The target, a phosphatidylinositol kinase from the FCB group (possibly a single domain): MRQAEIYRNGTLAGVITQYPEKRYEFRYTDEWFQNNALPAISLTLPKTQQVYQSDHLFPFFFNMLSEGVNRQLQARQLRIDEKDYFGLLIATAGADTIGAVTVKPLV

The starting binder, an antibody Fv: VH: QVQLVQSGAEVKKPGASVKVSCKAFGYTFTKSFIHWVRQAPGQGLEWVGWINPKVGLTNYAQKFQGRVTMTRDTSISTAYMELSRLRSDDTAVYYCARYLQDEYTMDIWGQGTMVTVSS VL: DIQMTQSPSSVSASVGDRVTIACRASESVSNYLNWYQQRPGKAPQLLIYAASKLQSGVPSRFSGSGSGTDFTLTINSLQPEDFATYYCQQIWSKDVTFGGGTKLEIK

Computed backbone of the complex, before any changes:
Amino acid sequence: MRQAEIYRNGTLAGVITQYPEKRYEFRYTDEWFQNNALPAISLTLPKTQQVYQSDHLFPFFFNMLSEGVNRQLQARQLRIDEKDYFGLLIATAGADTIGAVTVKPLV
Amino acid sequence: QVQLVQSGAEVKKPGASVKVSCKAFGYTFTKSFIHWVRQAPGQGLEWVGWINPKVGLTNYAQKFQGRVTMTRDTSISTAYMELSRLRSDDTAVYYCARYLQDEYTMDIWGQGTMVTVSS
Amino acid sequence: DIQMTQSPSSVSASVGDRVTIACRASESVSNYLNWYQQRPGKAPQLLIYAASKLQSGVPSRFSGSGSGTDFTLTINSLQPEDFATYYCQQIWSKDVTFGGGTKLEIK
């Protein structure tokens, strides 16, 4: 499996895990989940639930990717499969893109 | 030189607990997962689970759910595996292994810790 | 859990022989299959990853092939140090599983 850390405004909010069997898990940290003053990272990942599972990369994270020709060019330059959305996410989403959210690989 | 060094052999009675340590050298401990794998005498390899040392997140094989706890102390680059309510069939060598997510591999293994459970 | 079946359970061979070891998964694991060598009294060592990629420092007489459910480890021109037990491992699913092992003995 592969994991990446999800930061909001520089604070660790959660972890996203990809298993090769095309399964994703997103988990808020205990600290972020239990703190009612901290918002959810997305309207589609509300803090009504600490753990989310999906057979696809969650829409919020998918929307952080470049689109169309730009994604194809990035994938070629990075030597990452164009359809390896998680690999593209961890390679390109280190900068703030949506709601001050950044994605960092476990490196 | 990258290596994992485990604690010494343990002899336990049924119903006791054991805690095995795994200290990392020569790499940044929080950048790689630690997996635990056991091997009963004369038997094959059995996966126990993993820990992400940076955040403390764990995943355990179904067989060990409720009996195993994996922890770490990042200040001393050490991972731990605790197995409770020991049975004689928990007698095994317990290995820790570094997991590299870019290759999906367990590339460096500790020397193993023999845990013997007998009355 | 994905069951990994190795065959044969043991094999006798002579130095210089070519040996083939099979590994079958109960369901597709794509190319997320590794091979490990374990010499008596030693920890396992990684030989092959991604079904066919040779780990750094492993002699070129070792090779891996296959995808999906059927995989093969081949050892060309056996050396004395190759007499060991070999394990396949799937890393496709959330729960990792190993094959039962194949013991390679000197004839």

The site spans the target's first residues, the loop around Pro20, nearby strands and the tail ending at Val107. Binder residues are marked HC (heavy chain) or LC (light chain) and numbered sequentially along each chain; unmarked residues are the target's. Every structure and outcome here is computed, and none is measured.

Problem: HC Leu57 grazes Gln3, Val15 and Arg27, while LC Tyr32 rests on Pro20. Does HC L57G with LC Y32W reduce predicted affinity?

Solution: Yes, it seems to fall sharply. No reliable pose emerges. Glycine may loosen its loop, or tryptophan may crowd Pro20.

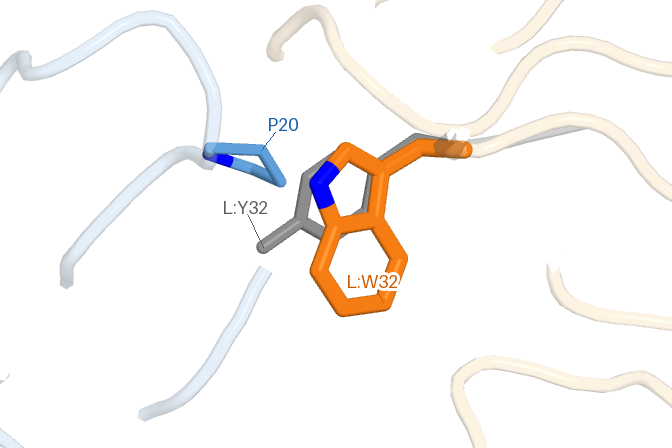
LC Y32W overlaid on the earlier pose near Pro20, with the old side chain gray, the new orange and the target blue. The close-ups each come from a single predicted structure, whose polar contacts are dashed; the text counts only contacts that most of the models share.

Problem: HC Asn52 hydrogen-bonds to Gln3 and touches Leu106; LC Tyr32 meets Pro20. With HC N52W and LC Y32I, does the modelled binder become less sticky?

Solution: Yes, far less, and its placement is uncertain. A bulky ring may not fit where a small amide bonds.

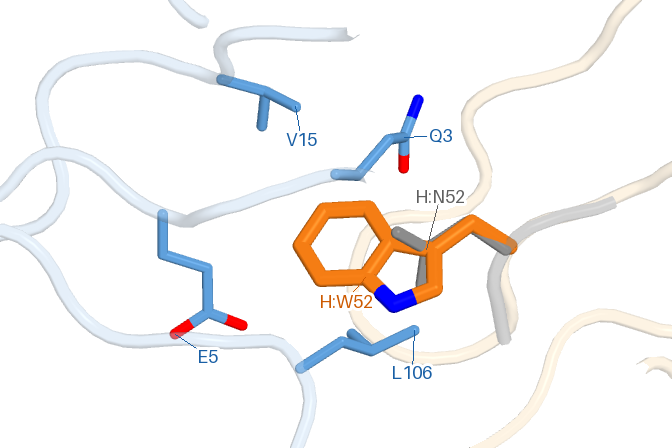
HC N52W overlaid on the earlier pose, with Gln3, Glu5, Val15 and Leu106.

Problem: HC Trp50 lies against Met1, and LC Ser93 skims Tyr19 and Glu21. What would you expect HC W50V with LC S93K to do to binding?

Solution: Probably weaken it greatly, the prediction says. Valine still meets Met1 and lysine reaches Glu21, but HC Tyr99 stops packing against Met1 and LC Lys94 loses its backbone bond to Glu21. The large ring may help seat Met1.

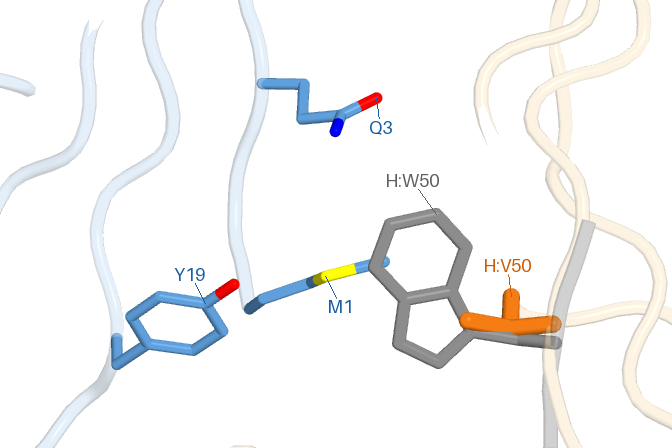
HC W50V with Met1, Gln3 and Tyr19.

Problem: HC Asn59 brushes Tyr19; LC Trp92 covers Pro20 and Glu21, bonding backbone to backbone with the latter. Tell me plainly: does HC N59V with LC W92R help or harm predicted binding?

Solution: It harms it badly, leaving no dependable pose. Flexible, charged arginine may cover proline less well than a flat ring.

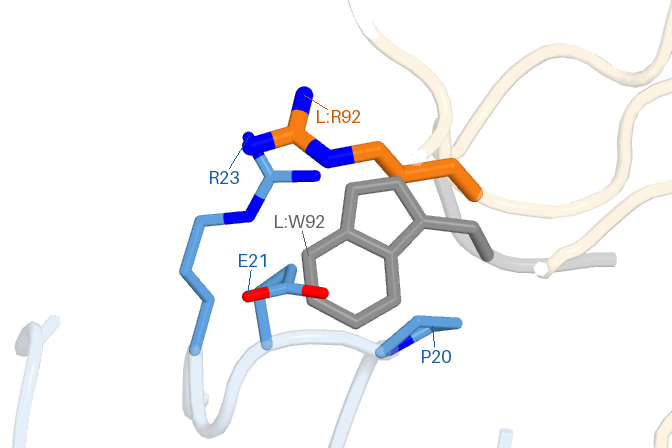
LC W92R with Pro20, Glu21 and Arg23.

Problem: HC Gln101 touches Arg2 and hydrogen-bonds to Gln3's backbone; LC Trp92 covers Pro20 and Glu21. Would HC Q101W with LC W92V be a step backward?

Solution: Yes, predicted binding worsens greatly. The pose is unresolved, but losing either the amide or the LC ring could be responsible.

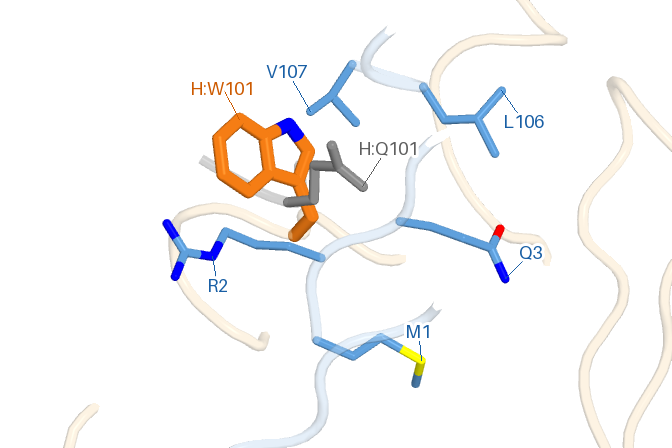
HC Q101W with Arg2, Gln3 and Leu106.

Problem: HC Val55 touches Val15; HC Tyr104 lies against Met1, Arg2 and Pro20, hydrogen-bonding to Arg2. Does HC V55W with HC Y104E reduce computed affinity?

Solution: Yes, steeply, with no trustworthy pose. Glutamate may complement Arg2's charge but lacks the ring's broad surface, and tryptophan may be too large.

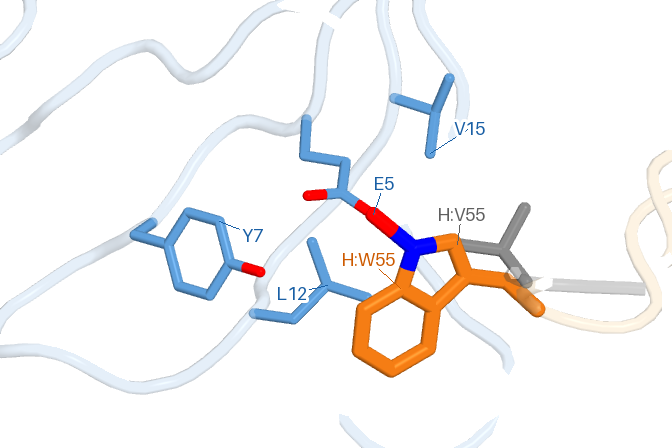
HC V55W with Glu5, Tyr7, Leu12 and Val15.

Problem: HC Tyr104 bonds to Arg2 and shares Pro20 with LC Tyr32. With HC Y104F and LC Y32I, does the modelled binder become less sticky?

Solution: Yes, much less, and it cannot be placed reliably. The missing HC hydroxyl, the missing LC ring or both may matter.

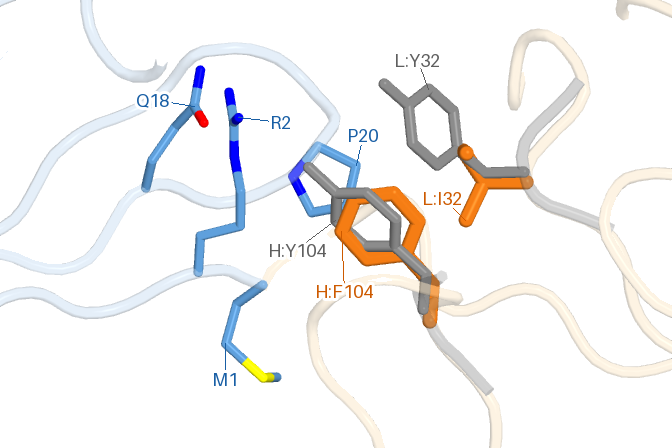
HC Y104F and LC Y32I with Met1, Arg2, Gln18 and Pro20.

Problem: HC Phe33 contacts Met1, Gln3 and Leu106; HC Asn52 bonds to Gln3 and touches Leu106. What would you expect from HC F33M with HC N52Q?

Solution: Probably nothing: predicted binding is about level, and the mutant is not kept. Methionine retains Met1 and Gln3, while glutamine retains only Leu106, suggesting that the asparagine's bond is not essential.

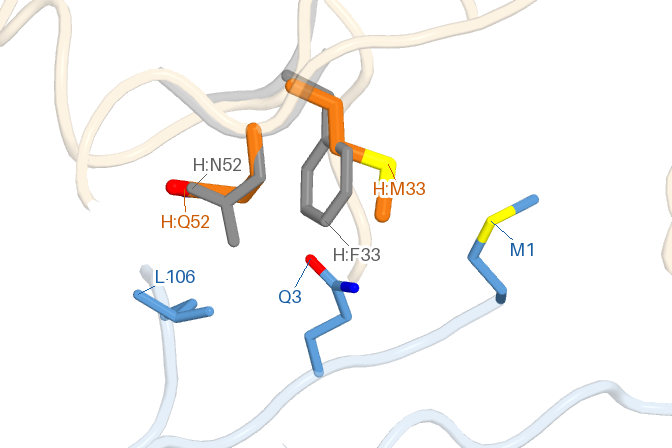
HC F33M and HC N52Q with Met1, Gln3 and Leu106.

Problem: HC Asn52 and HC Gln101 both hydrogen-bond to Gln3. Does HC N52F with HC Q101H help or harm predicted binding?

Solution: It harms it severely, and no convincing pose remains. Rings may fit around Gln3 less well than amides.

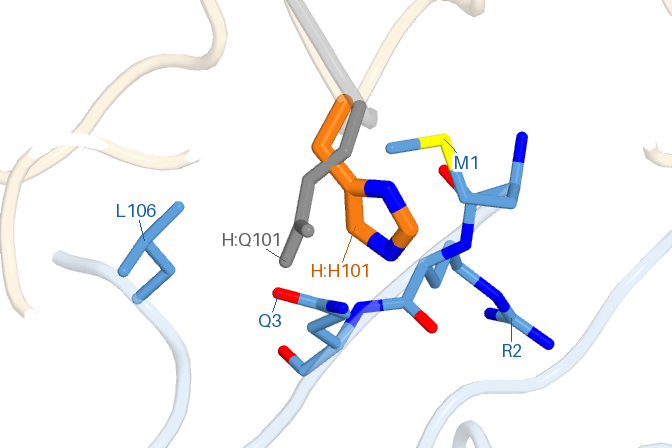
HC Q101H overlaid on the earlier pose, with Met1, Arg2, Gln3 and Leu106.

Problem: HC Phe33 contacts Met1, Gln3 and Leu106; HC Thr105 has no lasting target contact. Would HC F33V with HC T105Q be a step backward?

Solution: No, a predicted step forward, and this mutant becomes the working design. Valine touches only Met1, and glutamine stays off the target. However, HC Trp50 gains Gln3, HC Leu57 settles against Arg27, and HC Lys54 trades Leu106 for a hydrogen bond to Tyr7. The smaller valine may let its neighbors approach, though either replacement could contribute.

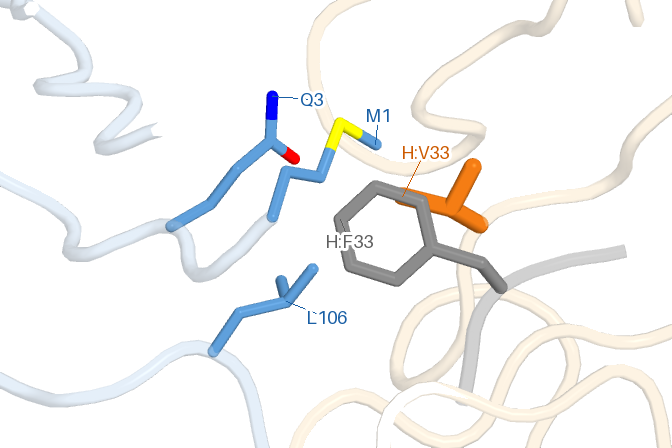
HC F33V with Met1, Gln3 and Leu106.

Problem: HC His35 grazes Met1; LC Trp92 covers Pro20 and Glu21. Does HC H35A with LC W92H reduce predicted affinity?

Solution: Yes, greatly. The new histidine preserves tryptophan's contacts, alanine leaves Met1, and HC Lys54 loses its Tyr7 bond. These modest changes do not readily explain so large a drop.

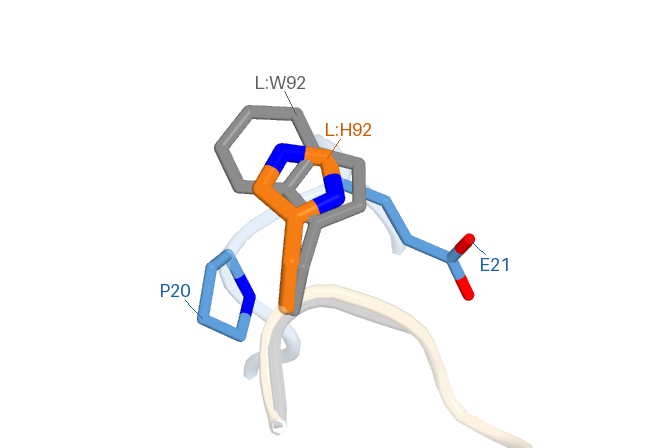
LC W92H with Pro20 and Glu21.

Problem: LC Tyr32 meets Pro20; LC Lys94 touches Tyr19, makes a backbone bond to Glu21 and forms a salt bridge with Glu25. With LC Y32L and LC K94N, does the modelled binder become less sticky?

Solution: Yes, far less. Those contacts survive except for the salt bridge, and LC Trp92 loses its backbone bond to Glu21. Removing the positive charge beside Glu25 is a plausible cause.

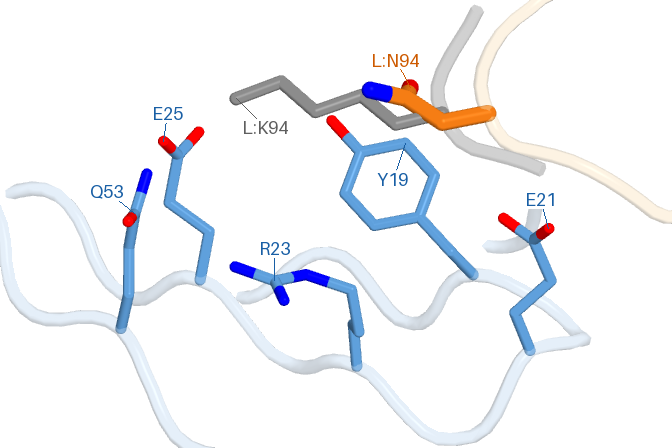
LC K94N with Tyr19, Glu21, Arg23 and Glu25.

Problem: HC Val55 touches Leu12 and Val15; HC Tyr99 presses on Met1 and bonds to its backbone. What would you expect from HC V55L with HC Y99L?

Solution: Much weaker binding is predicted. HC Leu55 keeps both partners, but HC Leu99 scarcely reaches Met1, and the bonds from HC Gln101 to Gln3 and HC Lys54 to Tyr7 disappear. Tyrosine's length and hydroxyl probably anchor the target's first residues.

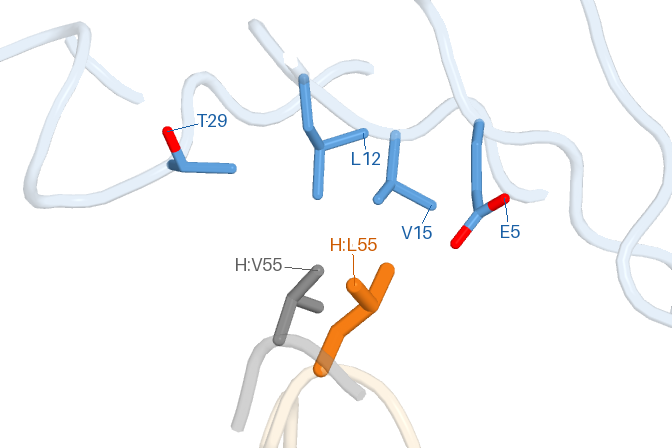
HC V55L with Glu5, Leu12, Val15 and Thr29.

Problem: HC Asp102 makes no stable target contact; LC Trp92 covers Pro20 and Glu21. Does HC D102N with LC W92F help or harm predicted binding?

Solution: It helps, and both replacements join the working design. Phenylalanine preserves the packing and backbone bond, while asparagine brushes Val107. A smaller nonpolar ring appears sufficient, and removing a negative charge near the target's carboxyl end may help.

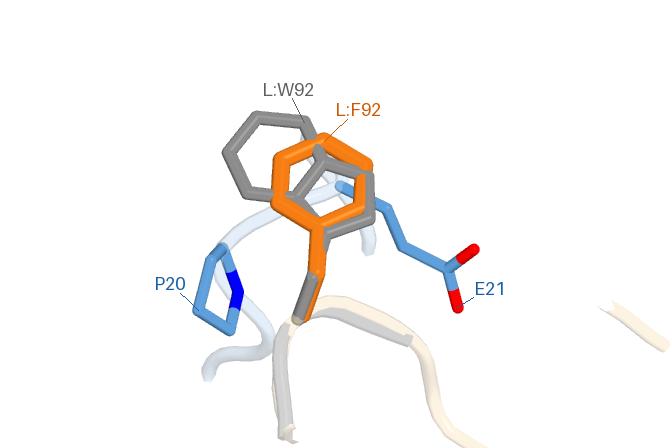
LC W92F with Pro20 and Glu21.

Problem: HC Gln101 now touches Arg2, Leu106 and Val107 and bonds to Gln3's backbone; LC Lys94 lies along Tyr19 and Arg23 and pairs with Glu25. Would HC Q101M with LC K94W be a step backward?

Solution: Yes, predicted binding worsens sharply. Both new side chains pack against the target, but the Gln3 bond and the salt bridge vanish. Packing apparently cannot substitute for these polar links.

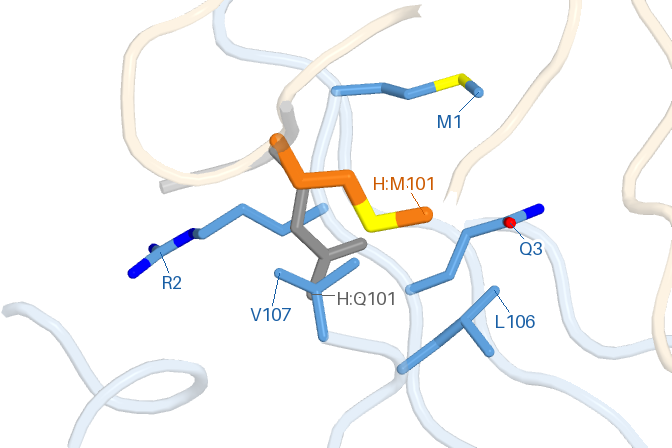
HC Q101M with Arg2, Gln3, Leu106 and Val107.

Problem: HC Leu57 rests on Val15 and Arg27; LC Ile91 skims Met1 and Pro20. Does HC L57Q with LC I91A reduce predicted affinity?

Solution: No, it seems to increase, making this the working design. Glutamine keeps Arg27 and hydrogen-bonds to Gln3, while alanine still only skims the target. HC Lys31 and HC Ser32 gain bonds to Val107's backbone. The added bonds may explain the gain, though neither replacement is tested alone.

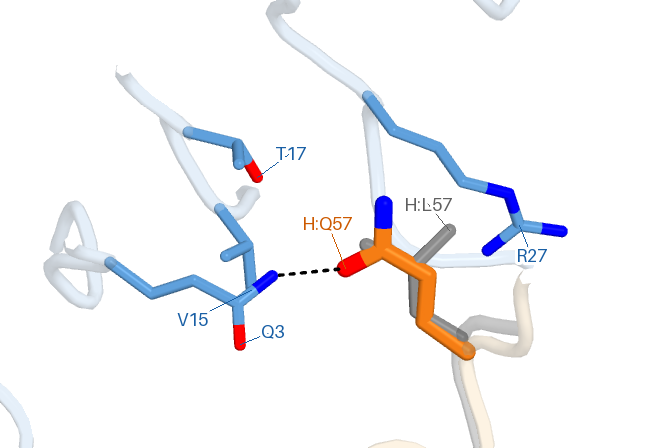
HC L57Q with Gln3, Val15, Thr17 and Arg27.

Problem: HC Tyr104 contacts Met1, Arg2 and Pro20; LC Phe92 covers Pro20 and Glu21. With HC Y104R and LC F92Y, does the modelled binder become less sticky?

Solution: Yes, far less, with no credible pose. Arginine may repel Arg2, and the added LC hydroxyl cannot be judged separately.

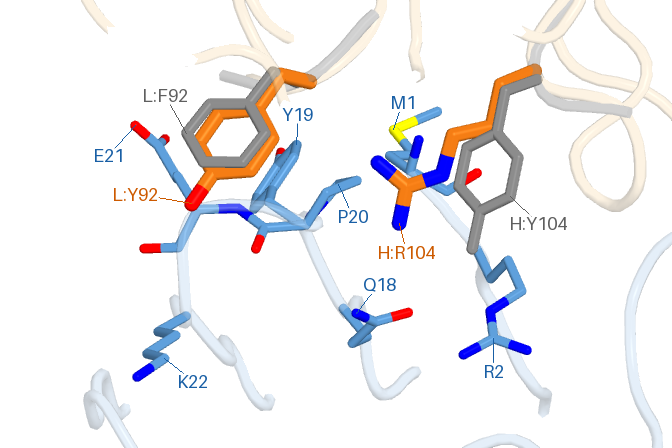
HC Y104R and LC F92Y overlaid on the earlier pose, with Met1, Arg2, Pro20 and Glu21.

The best design carries HC F33V, L57Q, D102N and T105Q with LC I91A and W92F, and is predicted to bind far better than the start.

Its sequence: VH: QVQLVQSGAEVKKPGASVKVSCKAFGYTFTKSVIHWVRQAPGQGLEWVGWINPKVGQTNYAQKFQGRVTMTRDTSISTAYMELSRLRSDDTAVYYCARYLQNEYQMDIWGQGTMVTVSS VL: DIQMTQSPSSVSASVGDRVTIACRASESVSNYLNWYQQRPGKAPQLLIYAASKLQSGVPSRFSGSGSGTDFTLTINSLQPEDFATYYCQQAFSKDVTFGGGTKLEIK

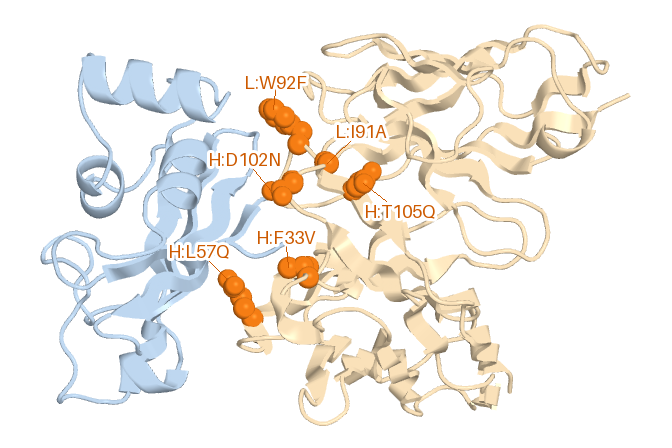
The final complex, with the target pale blue, the binder pale orange and the replaced side chains as orange spheres.

Because the replacements come in pairs, lessons about single positions remain inferences. The predictions favor aromatic residues around Met1 and Pro20: HC Trp50, Tyr99 and Tyr104, with LC Tyr32 and Phe92. Around Gln3 they favor hydrogen-bonding amides at HC 52, 57 and 101, with a compact valine nearby at HC 33. At the edges they favor a positive LC Lys94 beside Glu25, and bonds from HC Lys31 and Ser32 to Val107's backbone. They disfavor rings at HC 52 or 101, charges at HC 104, stripping the aromatic contacts, and trading the salt bridge for packing alone.